Shaping a nanobody against S-adenosylmethionine tRNA ribosyltransferase

The surface covered by this binder combines a helix, short strands and the loops around them, with nonpolar side chains lying among acidic and basic ones. It belongs to S-adenosylmethionine tRNA ribosyltransferase from the Bacteroidota/Chlorobiota group, and the sequence used may be one domain of that protein. All structures and outcomes here are computed, and none is measured.

Target sequence: MDISSTILSTAAKRGPDKSTCPSEIARMLFPNDWRKHMKAVLDTAIELHRQGKVVITQKGIPVDVDHIKGPVRIKIRE

The binder is a 121-residue nanobody with this starting sequence: QVQLVESGGGLVQAGGSLRLSCAASGYSLSNKDVGWFRQAPGKEREGVAAMLWPGDLTLYADSVKGRFTISRDKGKNTVYLQMDSLKPEDTATYYCAAWKPGGLSSRRAQWGQGTQVTVSS

Folding the sequences together gives this model.
């Protein structure tokens, strides 16, 4: 399962009231070296956000994806 | 021309209430994500509340949960922010924004000019 599909399936299982995060996705897909894959997971989430499939939040609010600083959550759109 | 215009700001005592309005012209809000943001002098702009389309899912910054309420009137093409139990820390210029569903990019969003809220102790 690729990064995009894993993000979407995990966020969909959590529903619109809950969220996942990039580190959870990275650990699911790359359990032995997940830190090395964090950028790829975040970049994939940003692309899904631009496609309108997820929302990326920080402190409960949609983050400006052009200026992400610090840890984020990923929620399904629907 | 697309325009978002905020109103309802002003000076209020701590513990008081204000209701901000954001009226859109030349641009329909009915199928957009909408939100309120604020910026105090010397600080970065921060999100306050958002309402996501479809389904009008509301999201609030932790600092305002239980005190602020976002709403919209689709017939008036207007978004509101009800601000209760105001604190001096809420002092800022408040901006409304609207963007295509799917996520905020400040470069692609429509922004209002801002309205000042000042909360005195």
């Amino acid at each position: 399962m690729d990064i995009s599909s894993t993000i979407l399936s995990t966020a969909a299982k959590r529903g619109p009231d809950k969220s996942t995060c990039p580190s959870e996705i990275a650990r699911m897909l790359f359990p032995n070296d997940w830190r090395k894959h964090m950028k790829a997971v975040l970049d994939t989430a940003i692309e899904l956000h631009r496609q309108g499939k997820v929302v990326i939040t920080q402190k409960g609010i949609p983050v400006d994806v052009d200026h992400i600083k610090g840890p984020v959550r990923i929620k399904i759109r629907e | 021309q697309v325009q978002l215009v905020e109103s309802g700001g002003g000076l209020v005592q701590a513990g008081g209430s204000l209701r901000l309005s954001c009226a859109a012209s030349g641009y329909s809000l009915s199928n957009k994500d909408v939100g309120w943001f604020r910026q105090a002098p010397g600080k970065e702009r921060e999100g306050v509340a958002a309402m996501l389309w479809p389904g009008d899912l509301t999201l609030y910054a932790d600092s305002v949960k239980g005190r602020f309420t976002i709403s919209r009137d689709k017939g008036k093409n207007t978004v509101y922010l009800q601000m209760d139990s105001l604190k001096p820390e809420d002092t800022a210029t408040y901006y409304c924004a609207a963007w295509k569903p799917g996520g905020l990019s400040s470069r692609r969003a429509q922004w209002g000019q801002g309205t000042q809220v000042t909360v005195s102790s």

Numbering runs sequentially along each chain and follows no antibody scheme. Each trial makes substitutions in the best binder so far, called the reference, and is judged against it.

Trial 1 combines P101L and S106P in CDR3, and predicted affinity is essentially unaltered. Leucine rests against target G52 and R77, where proline only grazed R77. P106 still touches target D64 but loses the serine's hydrogen bonds to it, and binder E44 loses a salt bridge to target K69. Gains and losses may cancel.

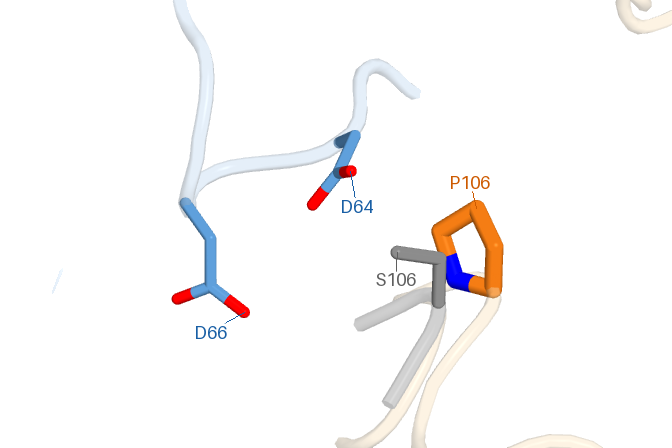
S106P beside target D64 and D66, with the old side chain gray, the new one orange and target residues blue. In every panel, a dashed line is a polar contact in that particular model; the text follows the consensus of the predictions, so the two can differ.

Trial 2 considers P101S. Modelled affinity is neither raised nor lowered appreciably. Serine turns a glancing contact with target R77 into a hydrogen bond, which may be worth little more than the bonds to water it replaces.

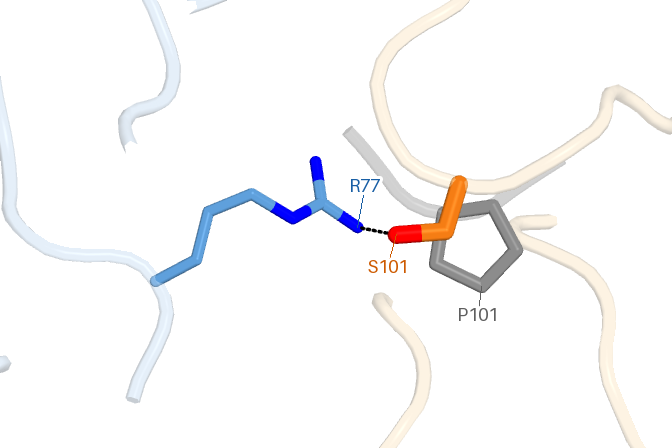
P101S beside target R77.

In trial 3, S105F makes the nanobody a roughly equivalent binder in the prediction. The serine's hydrogen bond to target D66 gives way to a ring lying against target R50, V65 and D66. Neighboring binder L104 loses its hold on target H49, D64 and V65, which may offset the added packing.

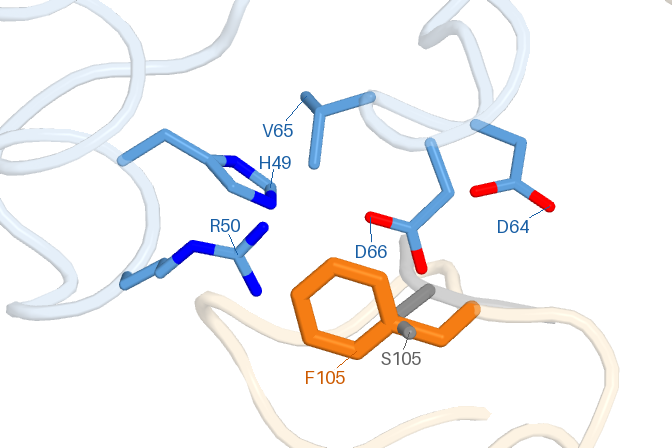
S105F with target H49, R50, D64, V65 and D66.

The call for trial 4, D33R in CDR1, is that predicted binding is sharply down. The aspartate forms a salt bridge with target R77, and reversing its charge probably turns attraction into repulsion. The variant cannot be placed reliably on the target.

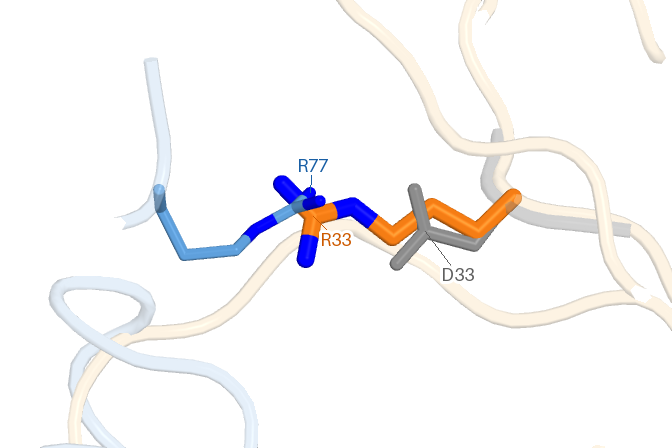
D33R laid onto the reference pose, with target R77.

In silico, W53Q in trial 5 should scarcely alter affinity. This CDR2 position bonds to target R77 through its backbone, as glutamine continues to do, so the large aromatic ring appears dispensable.

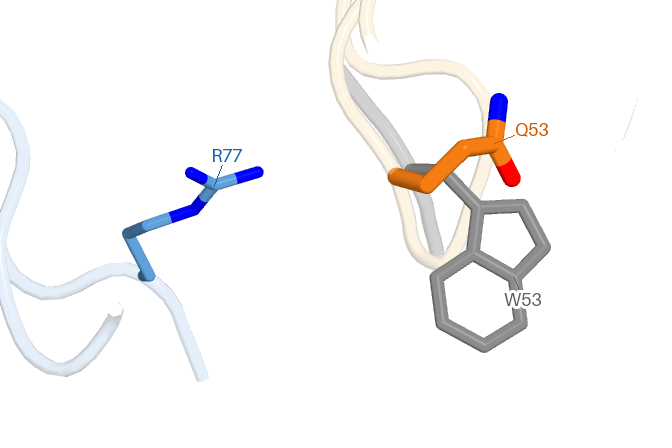
W53Q beside target R77.

After L52K and S105G in trial 6, the binder is expected to show a large loss in affinity. In the reference, binder L52 sits against target V55 and binder S105 bonds to target D66. A charge in a nonpolar contact or a more flexible loop lacking its hydroxyl could be responsible, but no dependable complex emerges to distinguish them.

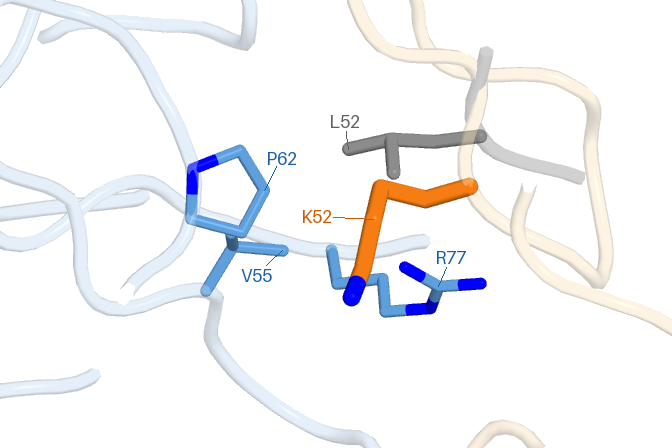
L52K with target V55, P62 and R77.

Trial 7 tests D33L, and predicted affinity is severely compromised. The binding geometry becomes uncertain. Leucine brings no positive charge, so losing the aspartate's salt bridge to target R77 seems costly even without repulsion.

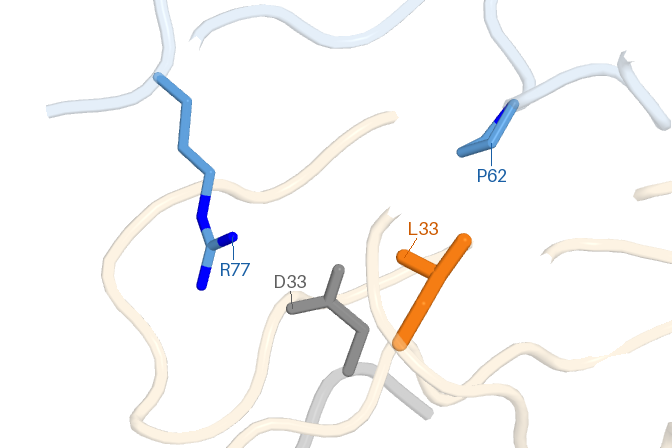
D33L with target P62 and R77.

Consider L52H, trial 8. Computed affinity is lowered relative to the reference. Histidine is flatter and more polar than leucine and presumably fits target V55 less well, although its contacts cannot be assigned with confidence.

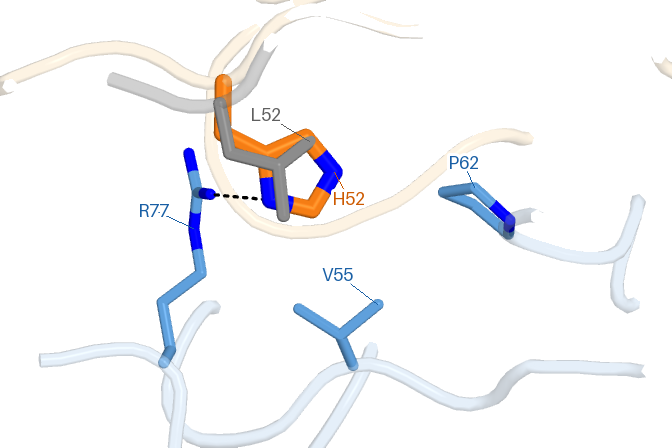
L52H with target V55, P62 and R77.

In trial 9, D33Q with L52H makes the nanobody a poorer predicted binder, again without a trustworthy placement. Glutamine can form hydrogen bonds but cannot pair charges with target R77. Since L52H is unfavorable alone, the share due to D33Q is unclear.

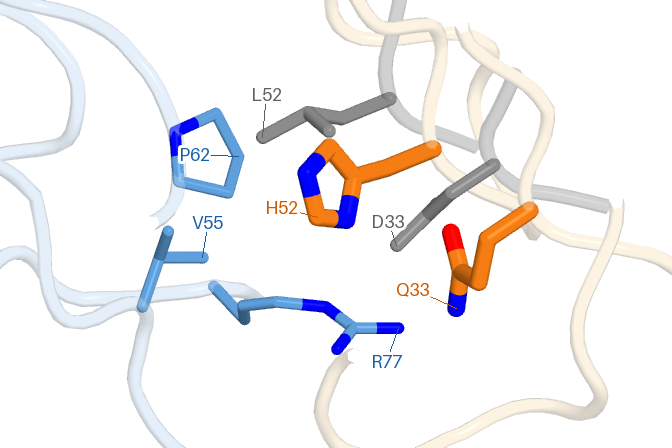
L52H and D33Q with target V55, P62 and R77.

For trial 10, L104S with S106R, the call is that modelled binding is strongly up. Leucine's backbone bonds to target H49 and V65 give way to a serine hydrogen bond with target D64. Position 106 gives up its bonds to D64, and the arginine only brushes target P62, V63 and D64, though its charge may suit this acidic loop. Elsewhere, binder L59, G103 and R107 gain contacts with target K75, H49 and H67, respectively, and binder R108 no longer sits near the like charge of target R50. This trial cannot divide the credit, and both substitutions enter the new reference.

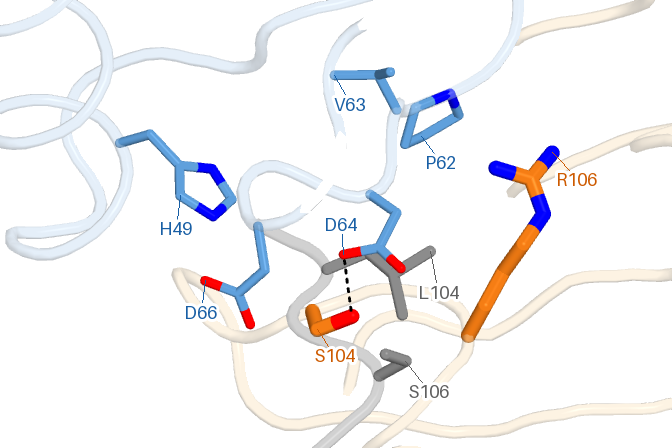
L104S and S106R with target H49, P62, V63, D64 and D66.

In silico, the P54D, G103N and S104Q of trial 11 should lower affinity greatly. Aspartate converts a faint contact with target R77 into a salt bridge, and glutamine trades the serine's bond to target D64 for bonds to target H49, I56, V63 and V65. Meanwhile, binder positions 53 and 103 lose their backbone bonds to target R77 and H49. The contacts do not readily explain so large a decline.

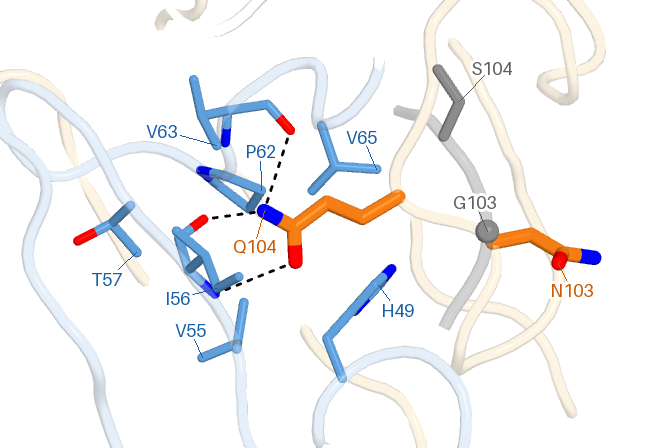
S104Q and G103N with target residues including H49, I56, P62, V63 and V65.

After P101K in trial 12, the binder is predicted to gain affinity over the reference. Where proline hardly reaches target R77, lysine lies against target G52 and R77, and binder L52 now meets R77 too. Lysine's long hydrocarbon stem may provide useful packing despite the like charges. Leucine made similar contacts without a gain in trial 1, but in another background and alongside S106P. P101K is carried forward.

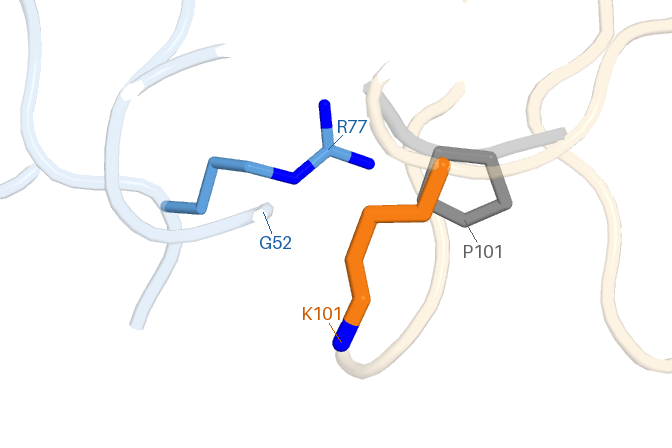
P101K with target G52 and R77.

Trial 13 brings D33Y, L52Q and G102S, and computed affinity is badly compromised. The replaced residues supply the salt bridge to target R77, packing against target V55 and R77, and a backbone bond to target H49. No reliable arrangement is found for the variant. Earlier trials cast suspicion on binder positions 33 and 52 without clearing G102S.

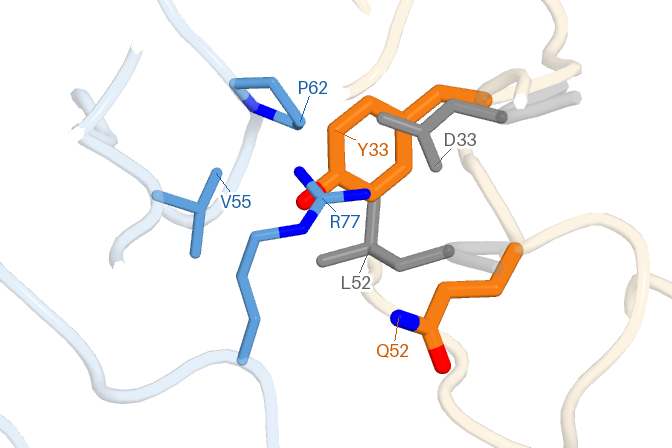
D33Y and L52Q laid onto the reference pose, with target V55, P62 and R77.

Consider W53S, G103T and A109Y together in trial 14. Predicted affinity is raised. Binder positions 53 and 103 keep their backbone bonds to target R77 and H49, while 109 makes no lasting contact before or after. Nearby, binder S104 gains packing and a backbone bond with target V65, and binder S105 regains its bond to target D66. CDR3 may be better seated, though no single substitution can be credited. All three join the reference.

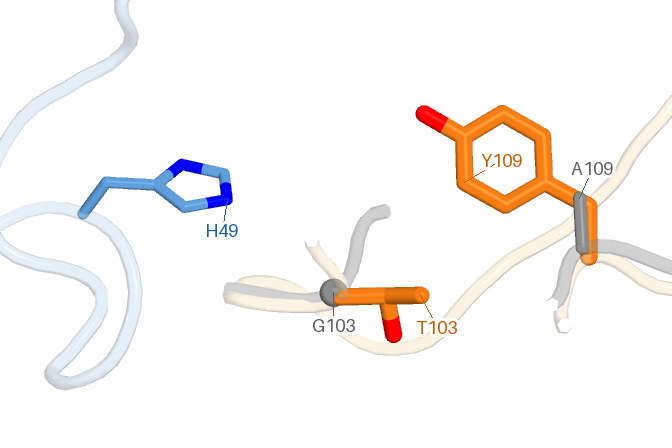
G103T and A109Y with target H49.

In trial 15, S104R yields a binder modelled as about equivalent to the reference. Arginine preserves the contacts with target V65 and adds a salt bridge to target D66, but binder S105 loses its bond to that same aspartate. One partner seems simply to replace another.

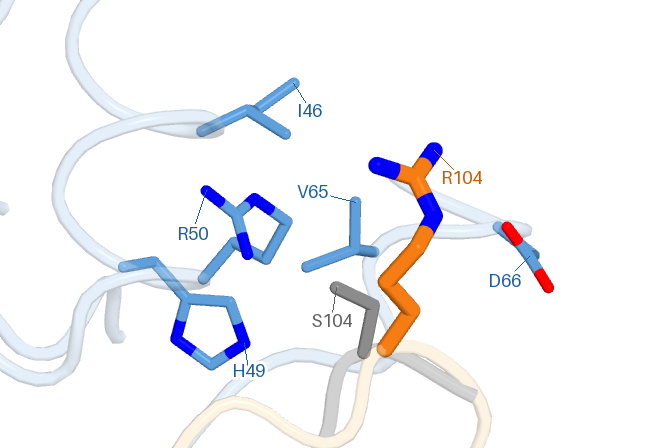
S104R with target I46, H49, R50, V65 and D66.

The call for S105D, trial 16, is that predicted binding is down. A hydroxyl bonded to target D66 becomes a carboxylate close to both target D64 and D66, making repulsion the likely cause. Binder T103 also loses its backbone bond to target H49.

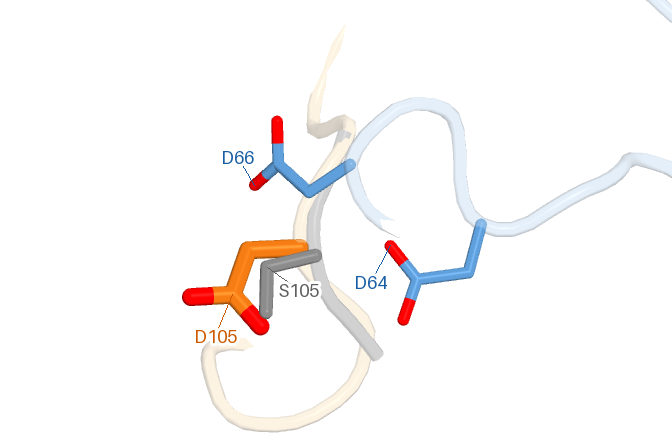
S105D with target D64 and D66.

In silico, R106L in trial 17 should lower affinity markedly. In the current reference, the arginine bonds to the backbone of target P62 and lies along target D64. Leucine keeps only the packing, and binder S104 and S105 lose contacts with target V65 and D66. New contacts between binder D62 and target K59 evidently do not compensate. Arginine's charge and hydrogen bonding probably help secure the loop.

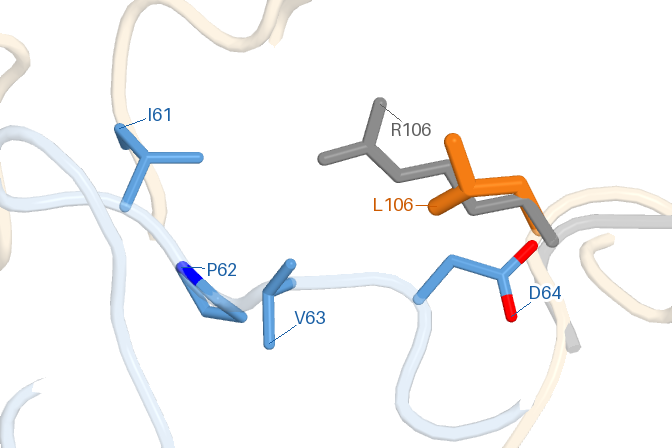
R106L with target I61, P62, V63 and D64.

After S104L in trial 18, the binder is expected to show a gain in affinity. Leucine keeps the serine's backbone bond and packing with target V65 and also reaches I46, H49 and R50 on the target helix, plausibly burying more nonpolar surface. The substitution is kept. Because it restores the starting residue, this result and trial 17 together suggest that S106R drove the gain in trial 10.

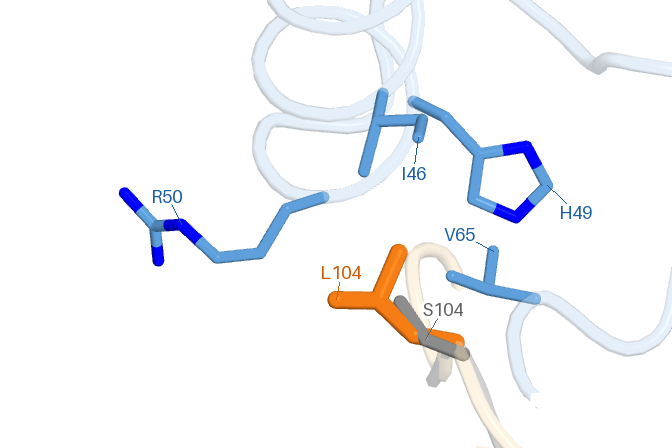
S104L with target I46, H49, R50 and V65.

The design from trial 18 is the best overall. It differs from the start by W53S, P101K, G103T, S106R and A109Y, has a confidently modelled interface, and is predicted to bind far better.

Final sequence: QVQLVESGGGLVQAGGSLRLSCAASGYSLSNKDVGWFRQAPGKEREGVAAMLSPGDLTLYADSVKGRFTISRDKGKNTVYLQMDSLKPEDTATYYCAAWKKGTLSRRRYQWGQGTQVTVSS

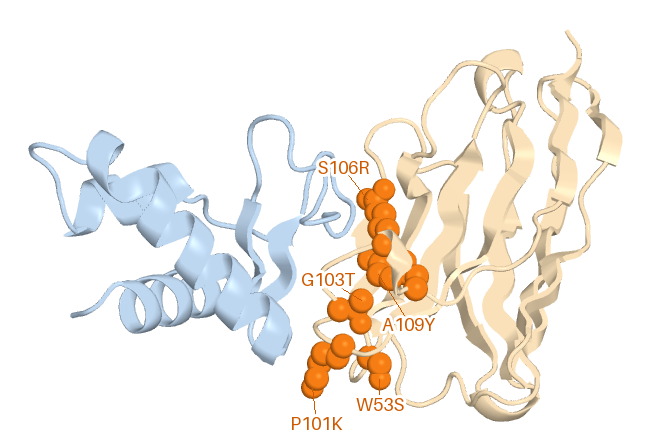
The final complex, with the target pale blue, the binder pale orange and side chains that differ from the start as orange spheres.

The predictions favor a binder that holds two neighboring regions. Around target R77, they favor aspartate at binder position 33 for the salt bridge and leucine at 52 against target V55, with binder A50 and L59 covering target P62. Lysine is preferred at binder position 101, while 53 works through its backbone and tolerates smaller side chains.

Along the target helix and acidic loop, they favor a backbone bond from binder position 103 to target H49, leucine at 104 between the helix and target V65, and arginine at 106 beside target P62 and D64. Binder position 105 accepts a neutral residue, either a hydrogen-bonding serine or a packing phenylalanine. The changes they disfavor in the binder are removing the acid at 33, making 52 polar or charged, placing an acid at 105 and exchanging the arginine at 106 for a nonpolar residue such as leucine.